Q: The target is a DUF3846 domain-containing protein from Bacillota, with this sequence: MLVIRKDPGQPPELVVMENTLEALQQAVGGYIETVSFCEDALVICNEEGLLMGLPYNCDFLGISFVGPILIVGVDGDEMCSLDDGNAALLLHMLGRAAP

The starting design is a 94-residue minibinder: QPLDFLISGASPRQRRLLRSLLRVLVRKAERLADDPEGRRLWRRLRAIVEDGGTAADYERAREAMRRYYGGRGDERSRQFLSFAEQVRDIIQIQ

Co-folded model of the target and the binder:
């Protein structure tokens, strides 16, 4: 599944990962939380990121995210690869928000 | 579509994403605004994003926000200017 990974202090990047709960949890370092922002995509972050004291990452959607995050595609009720055009836009936007 | 002149050149799928991002930002900014003039300014921009408007309508709304929040120097005004910049960046992503 093609997704965007944005780690604290790092530029956003396109990566391929398994579409499994275990892979998502490993990527964010704990239990996942989803933040829906449109029909076609959502953000995945660490549900306990503030409690764990994870470092500031970036501002996106008017939210200050902490710890590693993913942006994944959505098709109905299932996560999927990001659309290539959407991925390009999101990379550009996240790259401008964080060095 | 009401936003087509604002986000021209994007594919239908990309326009759907950009509209969703704009909607999230302007609705959040309106909810966070704690003064009547701020809420009025954000409600005006939200109407352009959701219901449509001209490029001139958008530019007038943007200038009104810059005038109201600019030069204040406080943290909340900087936050609302940041929201306005994110909206502009989405509209001018090309």
């Amino acid at each position: 599944m093609l997704v965007i990974r944005k780690d604290p202090g790092q530029p956003p990047e396109l990566v391929v990962m398994e579409n499994t709960l275990e892979a998502l949890q490993q990527a964010v370092g704990g239990y996942i939380e989803t933040v829906s922002f449109c029909e076609d995509a959502l953000v995945i972050c660490n549900e306990e990121g503030l409690l764990m004291g994870l470092p500031y990452n970036c501002d996106f959607l008017g939210i200050s995210f902490v710890g590693p995050i993913l942006i994944v595609g959505v098709d109905g009720d299932e996560m999927c690869s990001l659309d290539d055009g959407n991925a390009a836009l999101l990379l550009h936007m996240l790259g401008r928000a964080a060095p | 579509q009401p936003l087509d002149f604002l986000i021209s050149g994007a594919s239908p799928r990309q326009r759907r994403l950009l509209r969703s991002l704009l909607r999230v930002l302007v609705r959040k900014a309106e909810r966070l605004a704690d003064d009547p003039e701020g809420r009025r300014l954000w409600r005006r921009l939200r109407a352009i994003v959701e219901d449509g408007g001209t490029a001139a309508d958008y530019e007038r709304a943007r200038e009104a926000m810059r005038r109201y929040y600019g030069g204040r120097g406080d943290e909340r005004s900087r936050q609302f200017l940041s929201f306005a910049e994110q909206v502009r960046d989405i509209i001018q992503i090309q």

Where do the two meet?

A: The target offers a hydrophobic patch, with Phe37, Cys38, Phe60 and Leu61 alongside a helix bearing Leu89, Leu90 and Met93. Its charged residues Asp40, Asp83 and Arg96 also belong to the site. The binder lays helix 1 across the patch, with further contacts from helix 4 and the loop after it. All the structures here are computer models, and every outcome is predicted from them rather than measured.

Q: What does V87L do?

A: The binder's Val87, in helix 4, has no steady contact with the target. The variant ranks lower than the starting design. Leucine makes no steady contact either, and small shifts along helix 1 do not clearly explain the result.

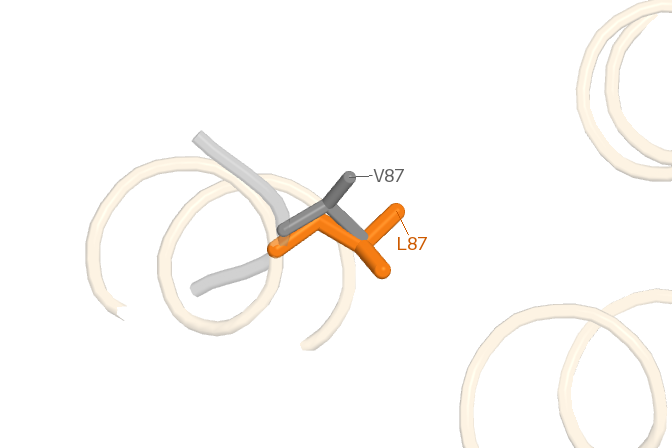
V87L is shown with the old side chain in gray and the new in orange; target residues, blue in close-ups, are too distant to appear here. Dashes in these pictures mark polar contacts in a single prediction; the text goes by what most predictions agree on, which may be fewer bonds.

Q: What about S20W+D89W?

A: The binder's Ser20 rests against target Cys38, and its Asp89 forms a salt bridge with target Arg96. The pair is predicted to diminish binding sharply, and the model cannot place the binder with confidence. Crowding or the loss of the charge pair could be responsible, but the two substitutions cannot be separated.

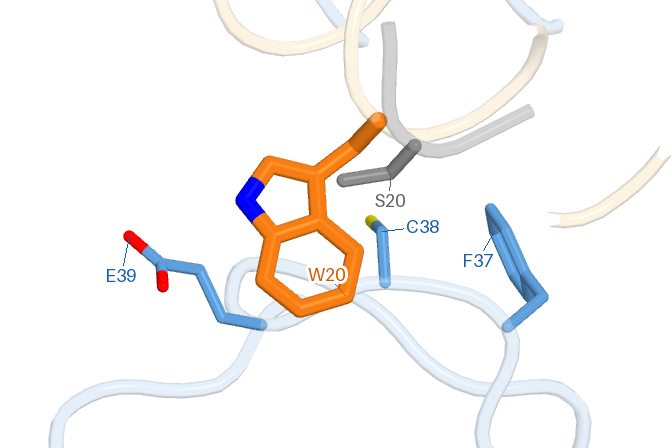
S20W is shown beside target Phe37, Cys38 and Glu39.

Q: And Q14W?

A: Gln14, in the binder's helix 1, hydrogen-bonds to the backbone of target Gly85 and lies against Gly85 and Leu89. The calculation strongly disfavors this variant. No reliable binding arrangement emerges, perhaps because a rigid indole cannot reproduce the amide's fit against the target helix.

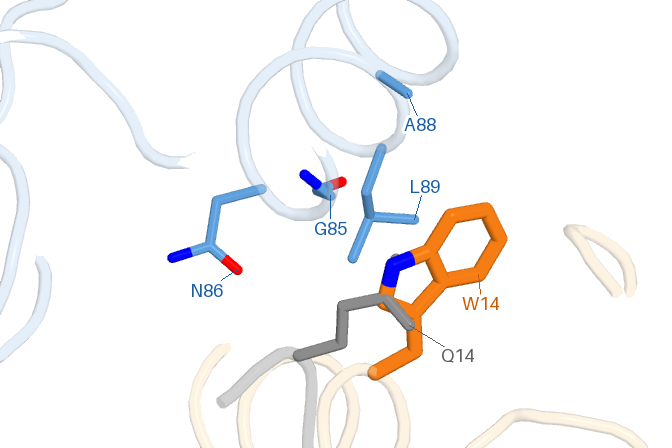
Q14W is shown with target Gly85, Asn86, Ala88 and Leu89.

Q: How does Q14N+L25S fare?

A: This shortens the same glutamine and replaces binder Leu25, which touches target Leu61. It ranks far lower, and the binder's placement is again uncertain. Asparagine may fall short of the target backbone, while serine gives up hydrophobic surface; either could contribute.

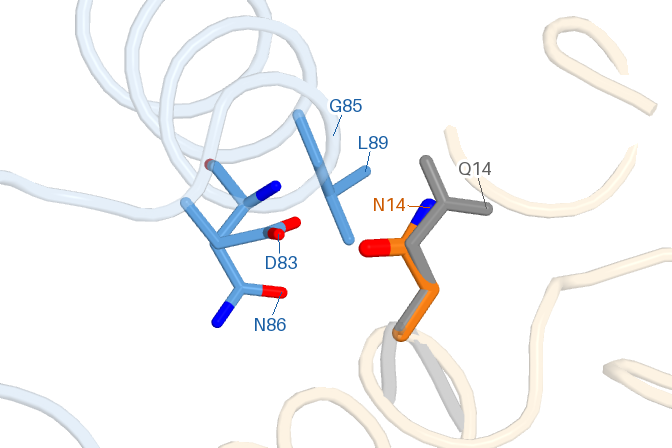
Q14N is shown with target Asp83, Gly85, Asn86 and Leu89.

Q: What happens with L21M?

A: The binder's Leu21 points from helix 1 toward target Phe37, Phe60 and Met93. The substitution is predicted to boost binding, making this variant the current lead. Methionine keeps those partners and adds target Leu61 and Leu90. Its longer, unbranched side chain probably follows the shape of the hydrophobic patch more closely.

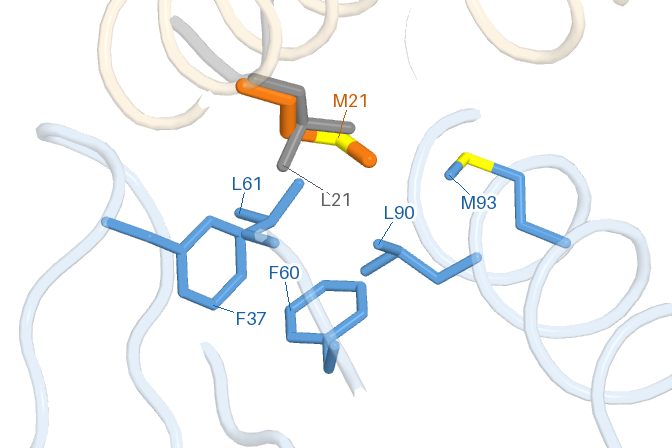
L21M is shown among target Phe37, Phe60, Leu61, Leu90 and Met93.

Q: With Met21 in place, what does I7F+V24F do?

A: Binder Ile7 sits in a loop without a steady target partner, while Val24, in helix 1, touches target Phe37 and Leu61. The variant is expected to be a stronger binder, and both substitutions pass into the current lead. Phe24 keeps valine's partners and extends to target Val35 and Ile63, although binder Lys28 loses its hydrogen bond to target Gly62 and binder Leu25 slips off target Leu61. Phe7 makes no steady contact. Broader hydrophobic coverage at position 24 is a plausible explanation, but this pair does not isolate it.

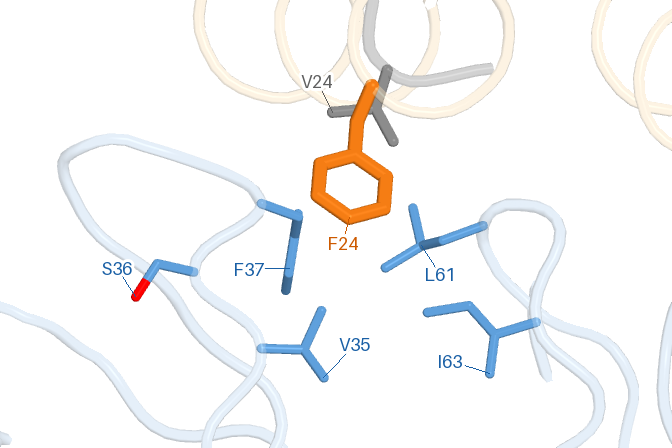
V24F is shown with target Val35, Phe37, Leu61 and Ile63.

Q: How about L18F?

A: Leu18, in the binder's helix 1, leans on target Leu89. The variant ranks lower than the current lead. The ring contacts target Met93 instead, and binder Leu17 loses touch with target Phe37, suggesting that the extra bulk disturbs how the helix sits.

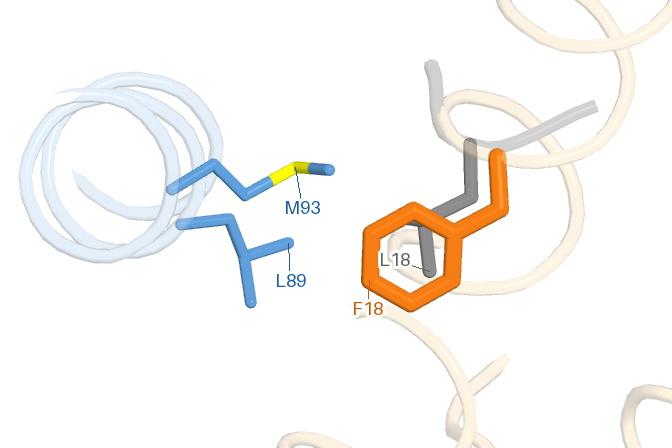
L18F is shown beside target Leu89 and Met93.

Q: What comes of L17W+R76N?

A: Binder Leu17, in helix 1, nestles among target Phe37, Cys38, Asn86, Leu89 and Leu90. Binder Arg76, in helix 4, hydrogen-bonds to the backbone of target Gly62. By the model, this variant is less likely to bind. Trp17 trades target Phe37 for Asp40, Asn76 has no steady partner, and the binder shifts position. An oversized ring, the missing hydrogen bond or both may be the cause.

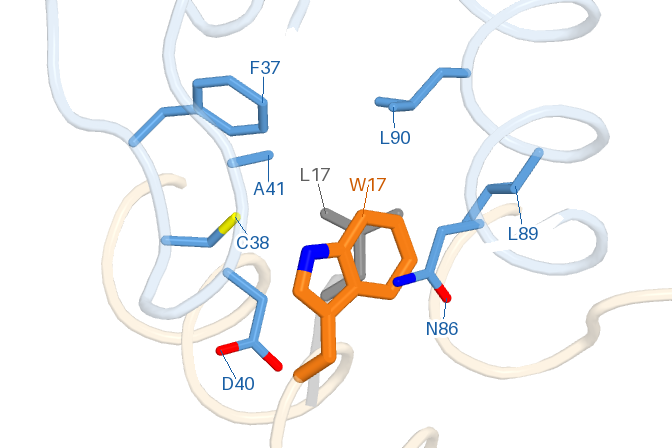
L17W is shown with target Phe37, Cys38, Asp40, Asn86, Leu89 and Leu90.

Q: And F24M+K28Q?

A: The binder's Phe24 covers target Val35, Phe37, Leu61 and Ile63, and its Lys28, a helical turn along, also touches Ile63. The calculation disfavors the pair. Met24 misses target Val35, Gln28 lies against target Gly62, and binder Asp89 loses its salt bridge. Reduced hydrophobic coverage may matter, though neither substitution can be blamed alone.

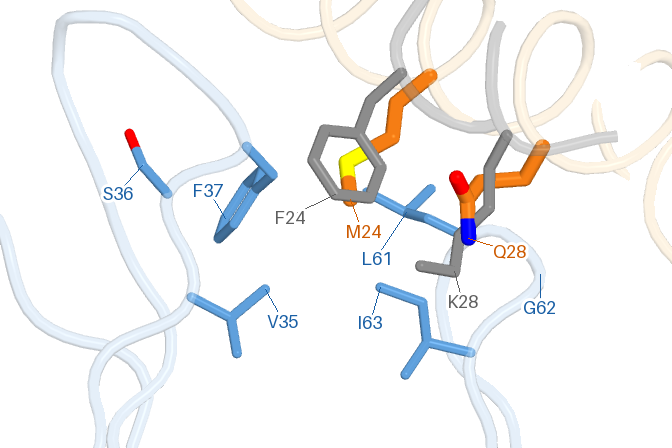
F24M+K28Q is shown with target Val35, Phe37, Leu61, Gly62 and Ile63.

Q: What does S20V do?

A: It replaces the small helix 1 serine next to target Cys38, and is predicted to diminish binding. Valine still touches Cys38, but binder Leu17 loses both that residue and target Phe37. A larger side chain here may prop the helix away from the target's loop, which would also fit the earlier tryptophan variant.

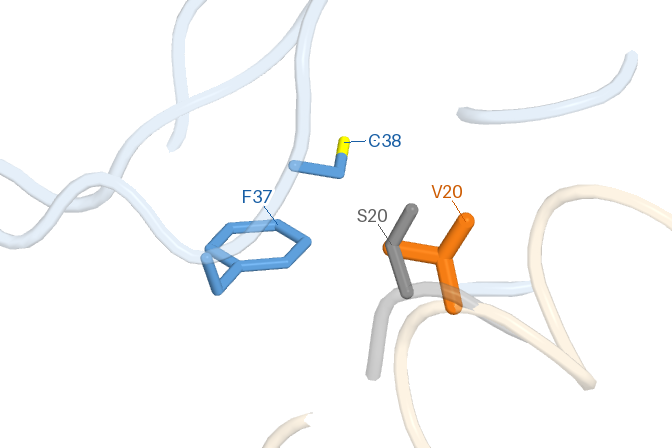
S20V is shown beside target Phe37 and Cys38.

Q: What about R13S?

A: Arg13, in the binder's helix 1, forms a salt bridge with target Asp83 and touches target Asn86. The variant ranks about level, so the current lead stays. Serine hydrogen-bonds to Asp83, and the backbone of binder Gln14 gains a hydrogen bond to Asn86. These may make up for the lost charge pair.

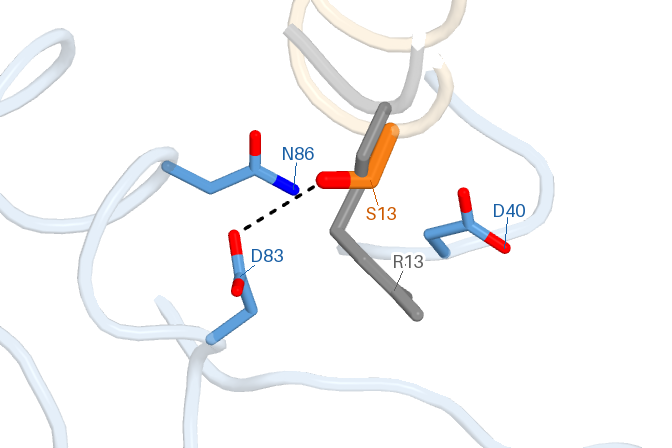
R13S is shown with target Asp40, Asp83 and Asn86.

Q: How does R78E compare?

A: The binder's Arg78, in helix 4, has no steady target contact. Predicted binding is essentially unchanged, and the substitution is not kept. Glutamate finds no partner either, which probably explains why reversing the charge matters so little.

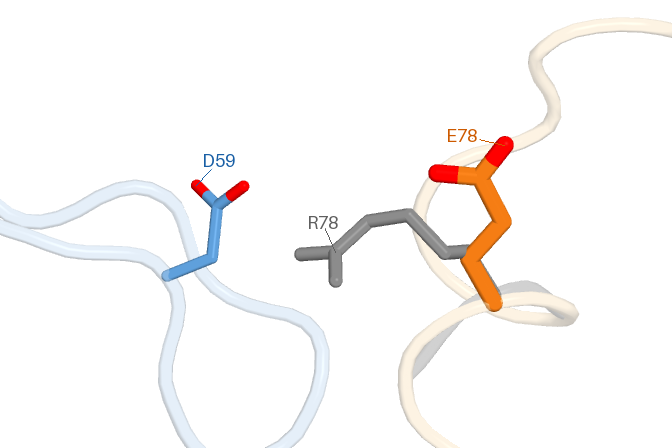
R78E is shown with target Asp59.

Q: And L17Q?

A: This concerns the binder leucine lodged between target Phe37 and Cys38 and the target helix carrying Leu89 and Leu90. The variant is expected to be a much weaker binder. Glutamine hydrogen-bonds to target Asp40 and Asn86, but the hydrophobic packing disappears, as does the salt bridge from binder Arg16 to Asp40. The new hydrogen bonds apparently cannot repay the loss of buried nonpolar surface.

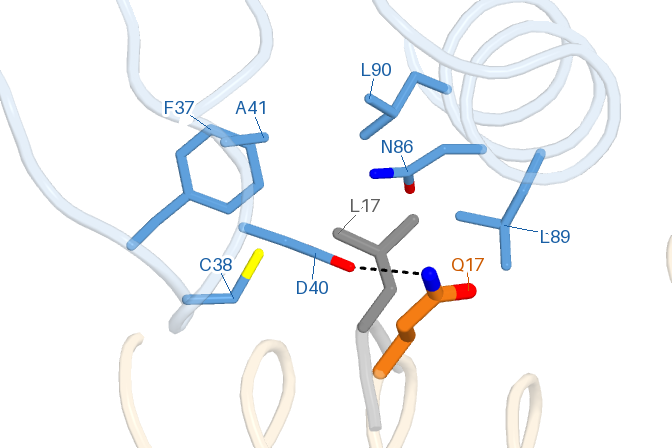
L17Q is shown among target Phe37, Cys38, Asp40, Asn86, Leu89 and Leu90.

Q: What happens with F24R?

A: The binder's Phe24 spans target Val35, Phe37, Leu61 and Ile63. With arginine there, the design ranks lower. Only Leu61 remains as a partner, although binder Lys28 regains its hydrogen bond to target Gly62. A slender, charged side chain seems a poorer match for this nonpolar surface than a broad ring.

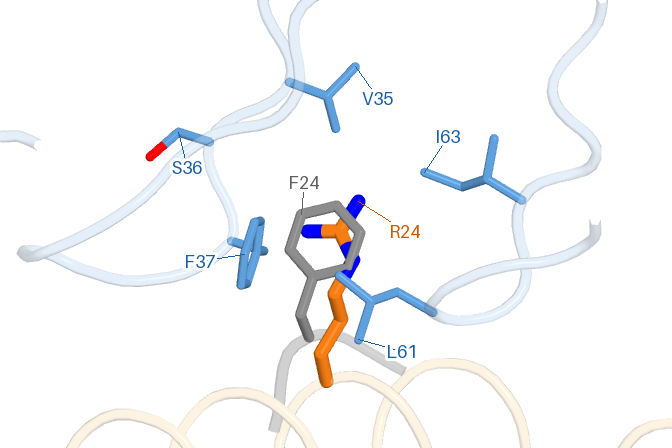
F24R is shown with target Val35, Phe37, Leu61 and Ile63.

Q: How does Q14L+S20M fare?

A: Binder Gln14 supplies the hydrogen bond to target Gly85, and binder Ser20 adjoins target Cys38. The model makes this variant less likely to bind. Leu14 touches target Leu89 but cannot form that bond. Met20 stays on Cys38, while binder Leu17 loses target Phe37 and Cys38, just as with S20V. Both substitutions could contribute.

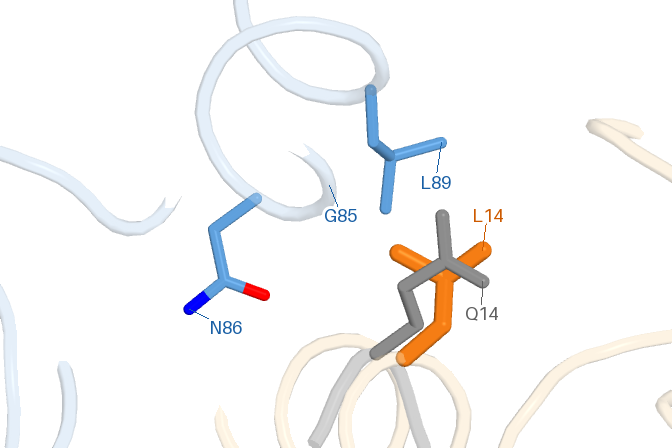
Q14L is shown beside target Gly85, Asn86 and Leu89.

Q: What does Q79I do?

A: In the current lead, Gln79 of helix 4 lies against target Asp59 and hydrogen-bonds to the backbone of target Gly62. The substitution is disfavored by the calculation. Isoleucine only grazes those residues, and its side chain cannot hydrogen-bond, so glutamine's reach and polar tip probably both help.

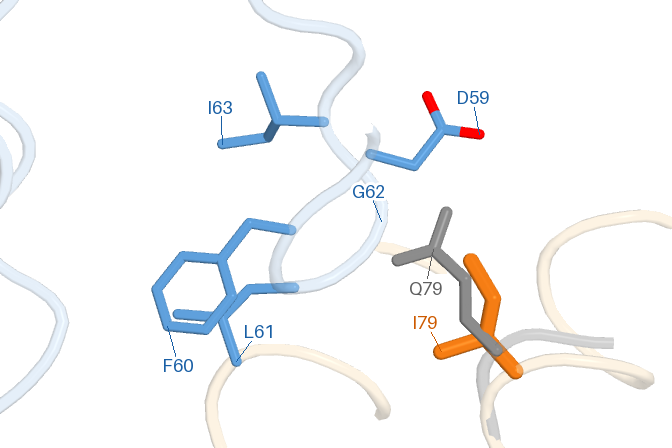
Q79I is shown with target Asp59, Phe60, Leu61, Gly62 and Ile63.

Q: What about E75Y?

A: Glu75, also in the binder's helix 4, touches target Asp59, bringing two negative charges together. The ranking hardly moves, and the current lead keeps glutamate. Tyrosine removes the like-charge pairing but merely brushes target Asp59, Gly62, Ile63 and Ser64. The repulsion may cost little to begin with.

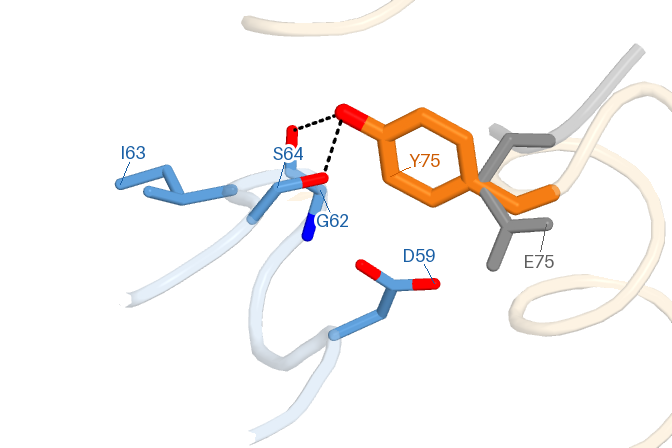
E75Y is shown with target Asp59, Gly62, Ile63 and Ser64.

Q: And R13S+F24A?

A: Binder Arg13 pairs with target Asp83, and binder Phe24 covers target Val35, Phe37, Leu61 and Ile63. Together the substitutions are predicted to diminish binding greatly. Ser13 again hydrogen-bonds to Asp83, but Ala24 scarcely reaches Phe37, and binder Leu17 loses some of its packing. Since R13S alone is about neutral, removal of the ring is the likely cause.

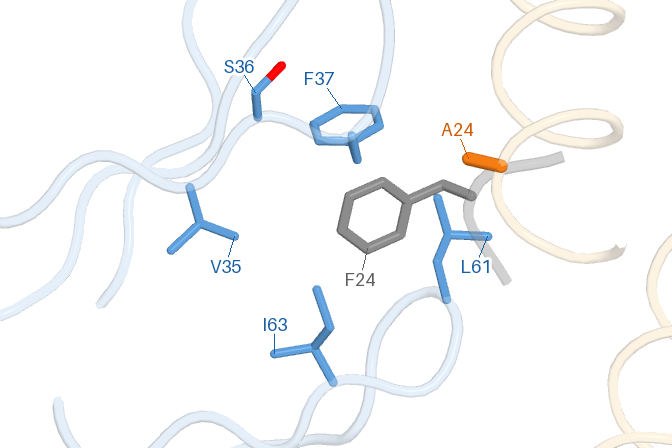
F24A is shown with target Val35, Phe37, Leu61 and Ile63.

Q: What happens with L25I?

A: In the current lead, Leu25 of helix 1 only skims target Leu61 and Gly62. The calculation favors the variant, which becomes the current lead. Isoleucine settles against Leu61. Binder Lys28 and Gln86 gain hydrogen bonds to the backbone of target Gly62 and Leu61, respectively, and binder Phe83 returns to Gly62, though Lys28 leaves target Ile63. Several lower-ranked variants also restore contact from position 25 to Leu61, so the benefit probably lies in how isoleucine's shape seats both helices against this loop.

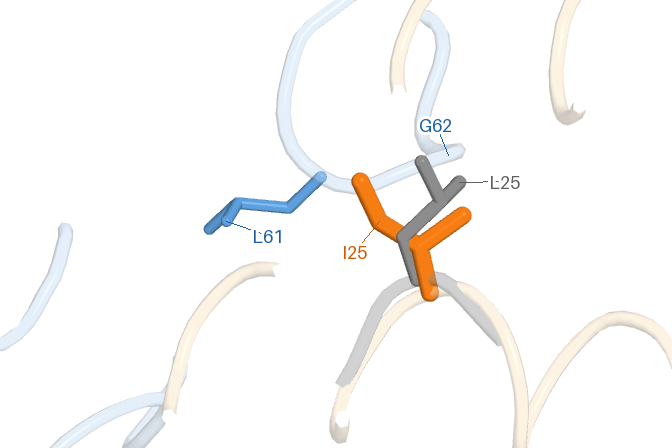
L25I is shown beside target Leu61 and Gly62.

Q: Which design ranks highest overall?

A: The one carrying I7F+L21M+V24F+L25I, which ranks far higher than the start and has a confidently predicted interface: QPLDFLFSGASPRQRRLLRSMLRFIVRKAERLADDPEGRRLWRRLRAIVEDGGTAADYERAREAMRRYYGGRGDERSRQFLSFAEQVRDIIQIQ

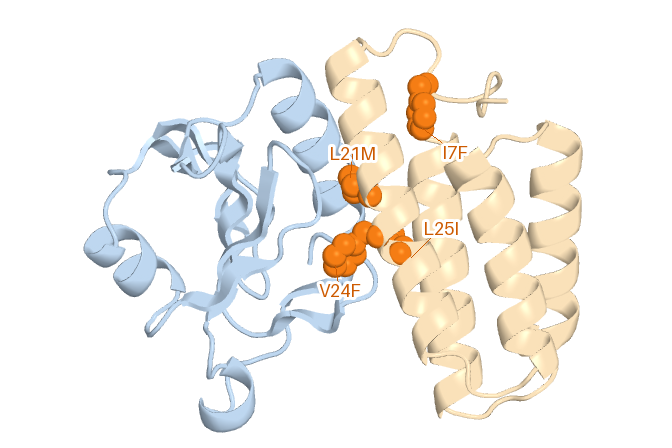
The whole final complex is shown with the target in pale blue, the binder in pale orange and the side chains of I7F+L21M+V24F+L25I as orange spheres.

Q: What does this target want from a binder?

A: The predictions favor a closely fitted hydrophobic face on helix 1. That means leucine at binder position 17 between target Phe37 and Leu90, leucine at 18 against the target helix, flexible methionine at 21 in the middle of the patch, an aromatic ring at 24 reaching target Val35 and Ile63, and isoleucine at 25 against target Leu61.

Around that face, they favor a small residue at binder position 20 and glutamines at 14 and 79, which can hydrogen-bond to the target backbone. The binder's Arg16 and Asp89 keep salt bridges to target Asp40 and Arg96, though no variant isolates their value. Binder positions 13, 75 and 78 tolerate the substitutions tried.

The predictions argue against a polar residue at binder position 17, a tiny or charged one at 24, and extra bulk at 14, 18, 20 or 87. At position 17 in particular, they favor keeping hydrophobic packing over trading it for hydrogen bonds.